# Side-chain changes in a minibinder against an integron-associated effector binding protein

A tryptophan, set in a helix among glycines and phenylalanines, marks this site on an integron-associated effector binding protein domain-containing protein from the Terrabacteria group. Several acidic side chains also line the site. The binder is a helical miniprotein of 76 residues.

Target sequence: MSQKAIITFQIHQEAFAFLGNENIVTESSDFGQIWGHFFEIGGYEPILPYAVDTKPVNIWCINEQGERIYFQGLFVQNVDKVPEGYKLARFPAGDFLVVTTEWMETNDEAVGDAGNGRVNRYAETVAMPEGYVRNDGPVTAIEKENADTPDGSRYEVWVPIRKVTESGK

Starting binder: MLERFMRRLQELRARLGPEEFERIARAVGRELGMSRAAERIIRALRAGELPDESNIRRLYEVIFRIQKAAERRLAQ

The two are predicted to dock like this:
């Protein structure tokens, strides 16, 4: 049973909206409680009428107070009513380095016992493409579960990046 | 939190009976492409134990969907 190779590629993501459950995360946070709560309030079901893509997404960001945010939800458009307990957020266009694997036959393989942890660890230290640096914007990572596509399944981490300016920034 | 969700599934399993409950659980697993997670849940319920939390999002999603499907079946 061989591991699939880690691969990377760049994308440009247009400005987007995200609808989900926002969590402030600290060292004491319990992710079992975070996910249990998400499903207690309805999980993805209240989001689906607005979903651009039904593949699960988590967004890590830093809010204006410097707090770490873990946002569970879906990419959306045309949201006319925010469900109780959910938050609508908008994010500017940006470039990302996608860290992922080759496509796997099943989602169980892609996100199973060893699947997503390896991708997460690689993404922490991945080298930036030539001419790019990590973007210090509020988004620090996007996690996407590309389950059951025509090409198969894979787990992705999107690392925000930006072009180096003339001043080297 | 997992204990509370599993207790609810045990209640639903008792009301439907093991055969009907497991039929529902397996159907949910197939629909979601999460058959292994559904089987883990079935084994945990049979044993009176908690399932392994190795993929928390998927675990809670399958549990939630089984719960809703079982509740719908009982409402018919």
């Amino acid at each position: 049973m061989s591991q699939k190779a880690i691969i990377t590629f760049q994308i440009h993501q247009e400005a987007f909206a995200f609808l989900g459950n926002e969590n402030i995360v600290t060292e004491s946070s319990d992710f079992g409680q975070i996910w249990g709560h998400f499903f207690e309030i309805g999980g993805y079901e209240p989001i689906l009428p607005y979903a651009v893509d039904t593949k699960p997404v988590n967004i890590w960001c830093i809010n204006e107070q410097g707090e770490r945010i873990y946002f569970q939800g879906l990419f959306v458009q045309n949201v006319d009513k925010v469900p109780e307990g959910y938050k609508l957020a908008r994010f500017p266009a940006g470039d990302f380095l996608v860290v992922t694997t080759e496509w796997m036959e099943t989602n169980d393989e892609a996100v199973g016992d060893a699947g997503n942890g390896r991708v997460n660890r690689y993404a922490e230290t991945v080298a930036m493409p030539e001419g790019y640096v990590r973007n210090d914007g509020p988004v620090t990572a996007i996690e996407k579960e590309n389950a059951d596509t025509p090409d198969g399944s894979r787990y992705e981490v999107w690392v925000p990046i930006r072009k180096v300016t003339e001043s080297g920034k | 939190m997992l204990e509370r969700f599993m207790r609810r599934l045990q209640e639903l399993r008792a009301r439907l009976g093991p055969e009907e409950f497991e039929r529902i659980a397996r159907a949910v697993g197939r629909e979601l492409g999460m058959s292994r997670a559904a089987e883990r849940i079935i084994r945990a319920l049979r044993a009176g134990e908690l399932p392994d939390e190795s993929n928390i999002r998927r675990l809670y999603e399958v549990i939630f969907r089984i719960q809703k499907a079982a509740e719908r079946r009982l409402a018919q």

All structures and effects on binding described here come from computational prediction, not from laboratory measurement. Each step mutates the incumbent, the best binder so far, and is compared with it.

## Step 1: S54N and R57Y

S54N with R57Y is predicted to render the binder less potent. In the incumbent, R57 on helix 4 rests against target W35 and P56 and forms a salt bridge with target E145, while loop residue S54 only grazes target D113. The variant cannot be placed reliably. Losing the arginine is the likelier cause, though the pair does not isolate it.

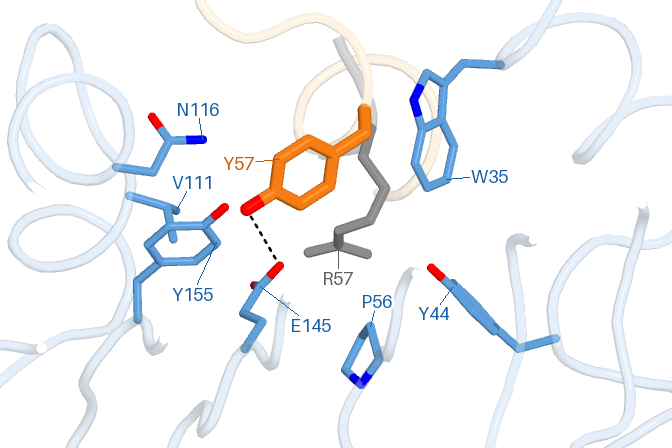
R57Y, with the old side chain in gray, the new one in orange, and target residues including W35, P56 and E145 in blue. Here and below, any dashes link polar atoms that lie close in one sampled model; some don't hold up in repeat predictions, and the text doesn't count them.

## Step 2: M34F, S54D and R58Q

The M34F, S54D, R58Q variant is predicted to engage the target more strongly than the incumbent. In the binder's loops, F34 packs against target N107 where methionine only brushed target D108, and D54 meets the like-charged target D113. On helix 4, Q58 gives up a salt bridge to target D108 but still touches target V111. Binder L32 and R36 gain backbone hydrogen bonds to target N107 and D108, respectively. No mutation can be credited alone, and all three carry forward.

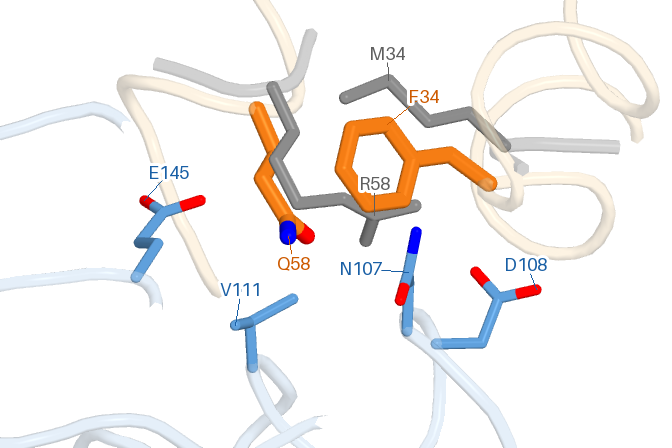
R58Q and M34F beside target N107, D108, V111 and E145.

## Step 3: F5S, L32M and R36A

With F5S, L32M and R36A, modelled binding is far weaker. On helix 1, S5 loses the phenylalanine's packing against target G36 and E40. Binder M32 on helix 2 and A36 on helix 3 retain their predecessors' contacts, so suspicion falls mainly on position 5.

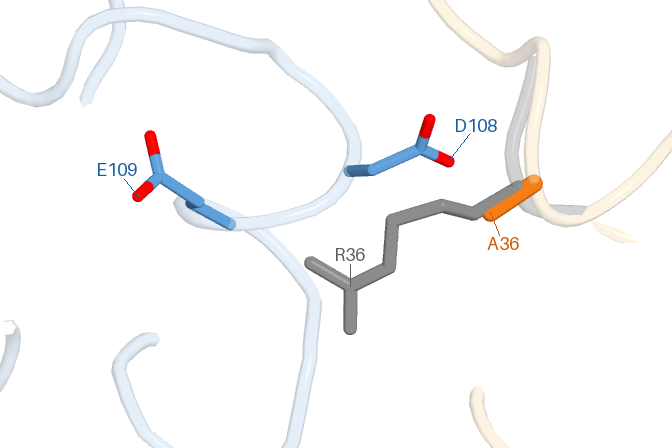
R36A beside target D108 and E109.

## Step 4: F5A

For F5A alone, predicted affinity worsens. Alanine makes no lasting contact with target G36 or E40, and new contacts from binder F64 to target E40 and binder K68 to target E45 do not compensate. A large ring probably covers surface over the target glycine that a small side chain cannot reach.

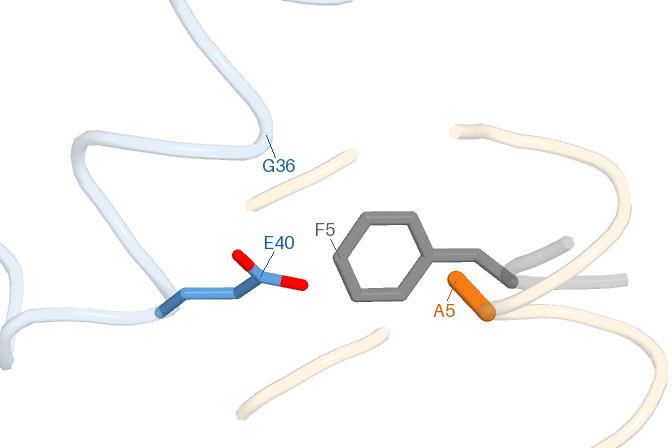
F5A beside target G36 and E40.

## Step 5: R4E, F34L and N55D

R4E, F34L and N55D together are predicted to make the binder far less potent, leaving no dependable bound arrangement. In the incumbent, R4 on helix 1 pairs with target E40, F34 lies against target N107, and loop residue N55 hydrogen-bonds to the backbone of target V111. Repulsion between the new carboxylates and the acidic site is plausible, but the effects are not separated.

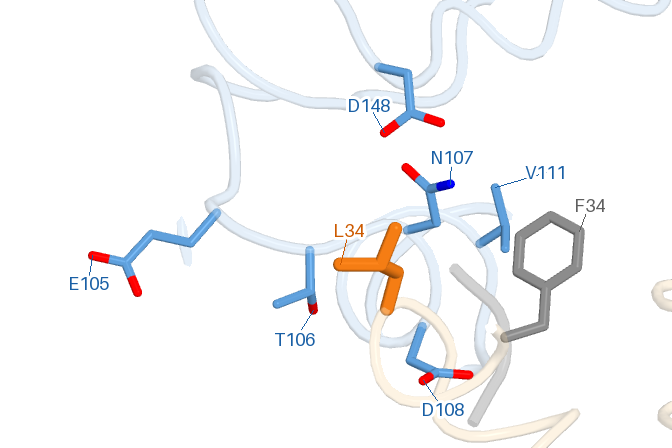
F34L, laid onto the earlier design's pose, near target N107, D108 and V111.

## Step 6: R57N

The R57N variant is expected to engage the target far less strongly, and its position on the target is uncertain. This step isolates the arginine. Short, neutral asparagine presumably can neither stretch along target W35 and P56 nor replace the salt bridge to target E145.

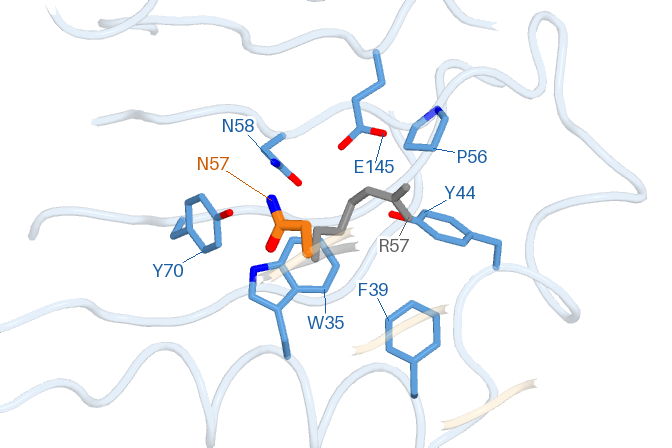
R57N, laid onto the earlier design's pose, near target W35, P56 and E145.

## Step 7: G33T and F34N

With G33T and F34N, computed binding is weaker. Loop residue T33 trades glycine's backbone hydrogen bond with target D108 for a hydrogen bond and packing with target D148. Binder N34 no longer packs against target N107, and binder L32 loses its bond to that residue. Although binder Q58 gains a hydrogen bond to target E145, the loop appears less well seated.

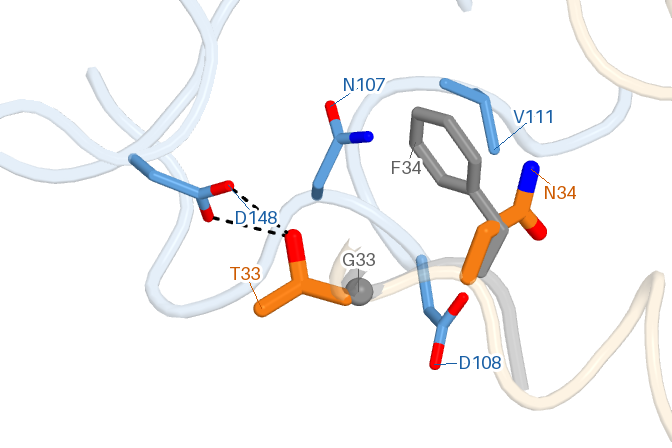
G33T and F34N beside target N107, D108, V111 and D148.

## Step 8: D54S

For D54S, predicted affinity improves. Aspartate sat against target D113, whereas serine makes no persistent contact, so relief of charge repulsion is the likely benefit. Binder Q58 also gains a hydrogen bond to target E145. The starting serine thus returns to the incumbent, alongside F34 and Q58.

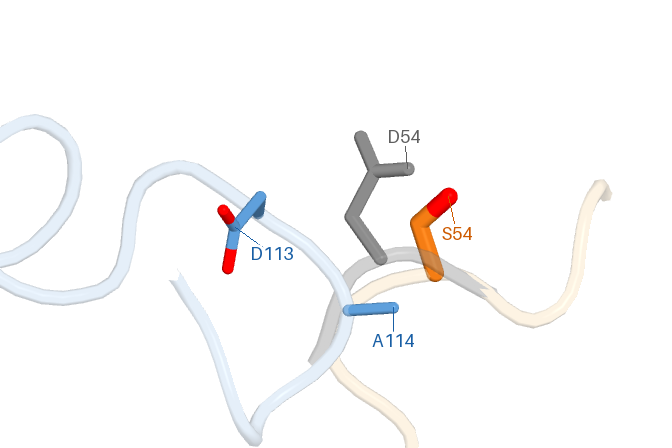
D54S beside target D113 and A114.

## Step 9: F5T, G33Y and R57Y

F5T, G33Y and R57Y leave the binder far less potent in the prediction, with no trustworthy placement. They replace the ring over target G36, the glycine bonded to target D108 and the arginine paired with target E145. Steps 4 and 6 suggest that positions 5 and 57 both contribute, while the share of G33Y is unknown.

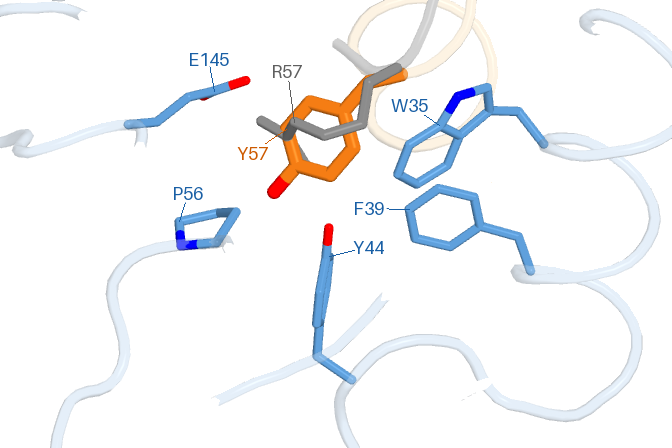
R57Y, laid onto the earlier design's pose, near target W35, Y44 and E145.

## Step 10: F34M and E61A

The F34M, E61A variant is modelled as engaging the target far less strongly. Binder F34 packed against target N107 and V111, whereas M34 only skims the surface, and binder L32 loses its bond to target N107. On helix 4, A61 touches target F39 as glutamate did. The visible losses lie around position 34, but do not fully explain so large a drop.

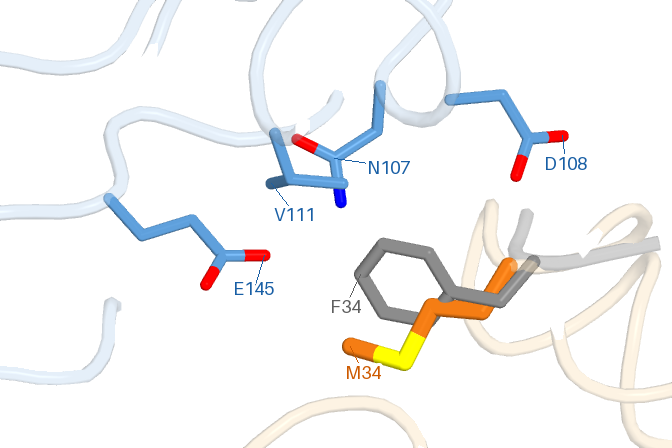
F34M beside target N107, D108, V111 and E145.

## Step 11: F34L and A37V

With F34L and A37V, predicted binding is stronger. Binder L34 keeps the contact with target N107 and exchanges target V111 for D108, which V37 on helix 3 only grazes, as alanine did. Binder G33 gains a backbone hydrogen bond to target N107 while binder L32 loses its own. Binder Q58 now packs against target E145, though the like-charged binder E61 also comes near it. Leucine may seat the loop better, but valine's role is not separated, and both carry forward.

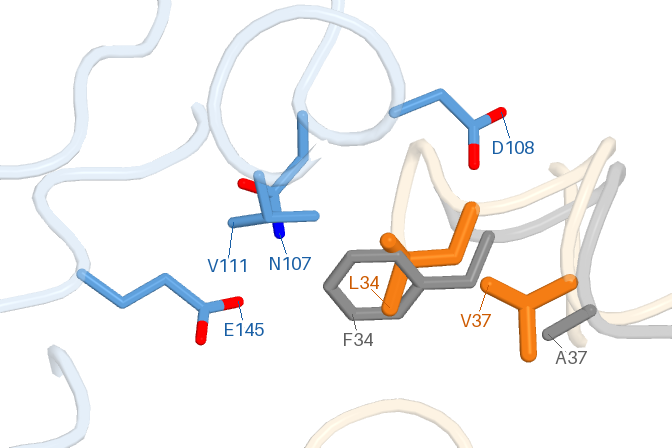
F34L and A37V beside target N107, D108, V111 and E145.

## Step 12: L34Y and V37E

For L34Y with V37E, expected affinity worsens. Binder Y34 leaves target N107 and D108 for target V111 and a hydrogen bond to E145, while binder E37 brings negative charge near target D108. Binder S35 gains a hydrogen bond there, but backbone bonds from binder G33 to target N107 and binder R36 to target D108 disappear. Repulsion, a displaced loop or both could be responsible.

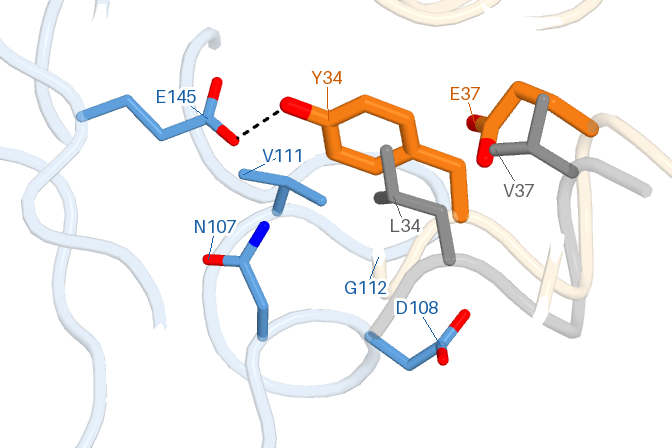
L34Y and V37E beside target N107, D108, V111 and E145.

## Step 13: R57M and Y60E

R57M with Y60E is predicted to render the binder far less potent, and no reliable complex emerges. In the incumbent, Y60 on helix 4 covers target G32, W35, G36 and F39 and hydrogen-bonds to the G32 backbone. Glutamate probably suits this nonpolar patch poorly, and methionine cannot reproduce the arginine's polar bonds to target Y44 and E145.

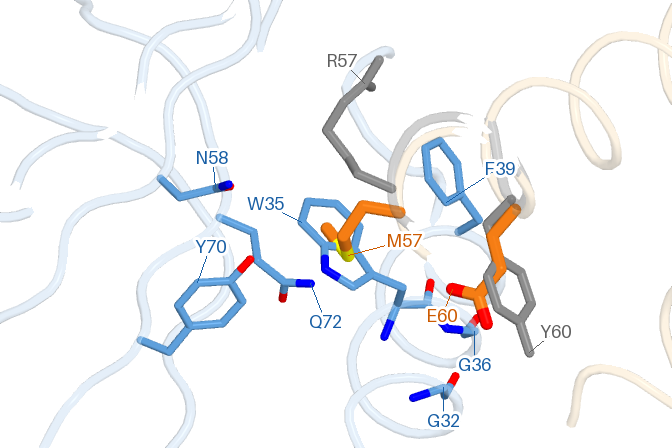
R57M and Y60E, laid onto the earlier design's pose, near target G32, W35, G36 and F39.

## Step 14: Y60I

The Y60I variant is computed to engage the target less strongly. Isoleucine still touches target W35 and F39 but loses both glycines and the hydrogen bond, while binder I56 shifts from target W35 to F31. Hydrophobicity alone seems insufficient where a flat ring and its hydroxyl can approach the target backbone.

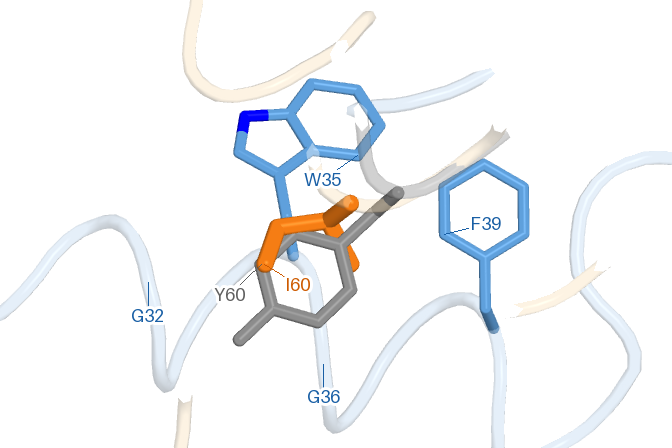
Y60I beside target G32, W35, G36 and F39.

## Step 15: N55I

With N55I, modelled binding is weaker. Asparagine hydrogen-bonds to target N116 and the backbone of target V111, whereas isoleucine merely brushes them, and binder L34 loses contact with target D108. The amide's hydrogen bonds appear to be what this position supplies.

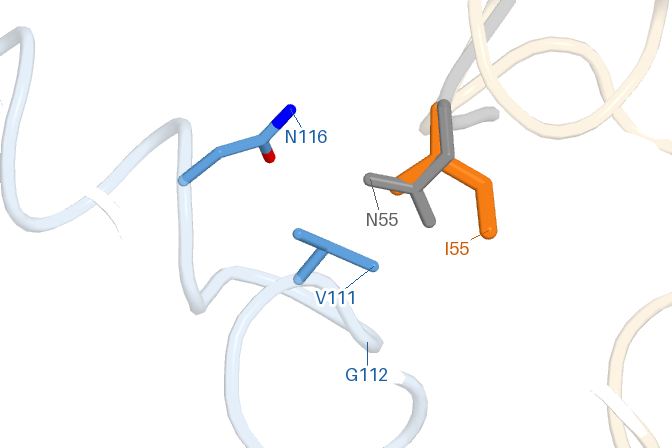
N55I beside target V111, G112 and N116.

## Step 16: F5N, L32E and R57L

For F5N, L32E and R57L, predicted affinity falls sharply, and the binding mode is unresolved. The ring over target G36 and the charge partner of target E145 are both removed, which probably accounts for much of the loss. Binder L32 lay lightly against target N107 and D148, so glutamate there may add repulsion.

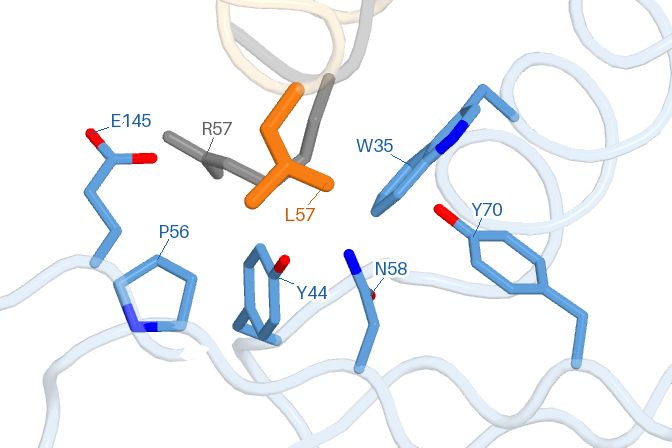
R57L beside target W35, Y44, P56 and E145.

## Step 17: L34D

L34D is predicted to make the binder far less potent. Aspartate hydrogen-bonds to target N107 but replaces leucine's packing with a like charge beside target D108. Bonds from binder G33 to target N107 and binder R57 to target Y44 also vanish. Repulsion and lost packing apparently outweigh the new bond.

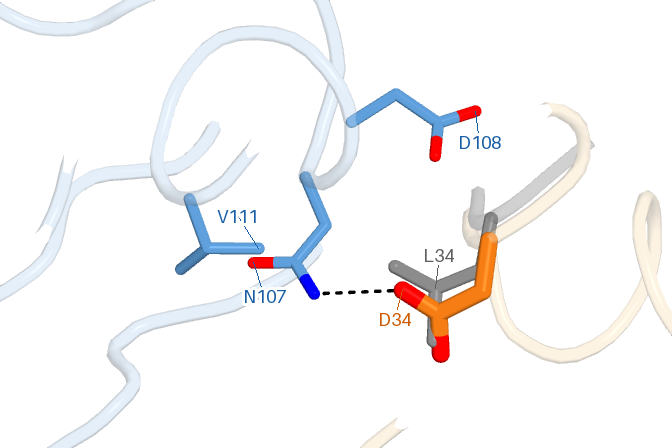
L34D beside target N107, D108 and V111.

## The resulting design and the target's preferences

The best design is the incumbent from step 11, which differs from the start by M34L, A37V and R58Q and is predicted to bind far better.

Final binder: MLERFMRRLQELRARLGPEEFERIARAVGRELGLSRVAERIIRALRAGELPDESNIRQLYEVIFRIQKAAERRLAQ

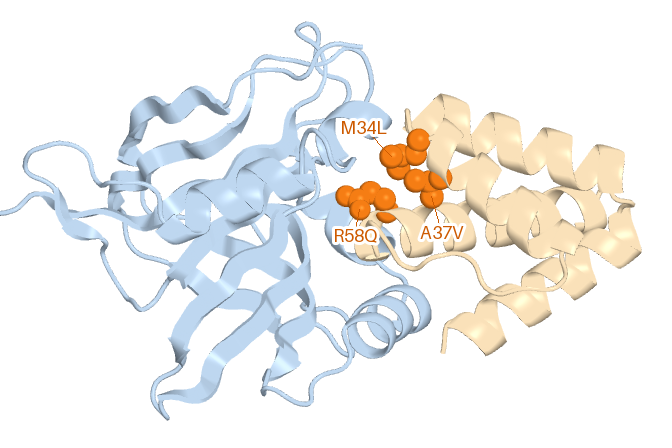
The final complex, with the target in pale blue, the binder in pale orange and side chains that differ from the start as orange spheres.

The predictions favor an interface built on binder helix 4. Arginine at 57 lies along target W35 and pairs with target E145, and tyrosine at 60 covers target G32 and G36. Binder I56, Q58 and F64 add packing, though none is varied alone. The preceding loop favors a hydrogen-bonding asparagine at 55. On helix 1, phenylalanine at 5 is preferred over a small side chain, beside the salt bridge from binder R4 to target E40.

Against target N107 and D108, the favored designs combine backbone hydrogen bonds, glycine at 33 and a nonpolar residue at 34, with leucine faring best when accompanied by valine at 37. The predictions disfavor replacing R57, removing the rings at 5 or 60, and adding carboxylates beside the target's aspartates, most clearly at binder positions 34 and 54.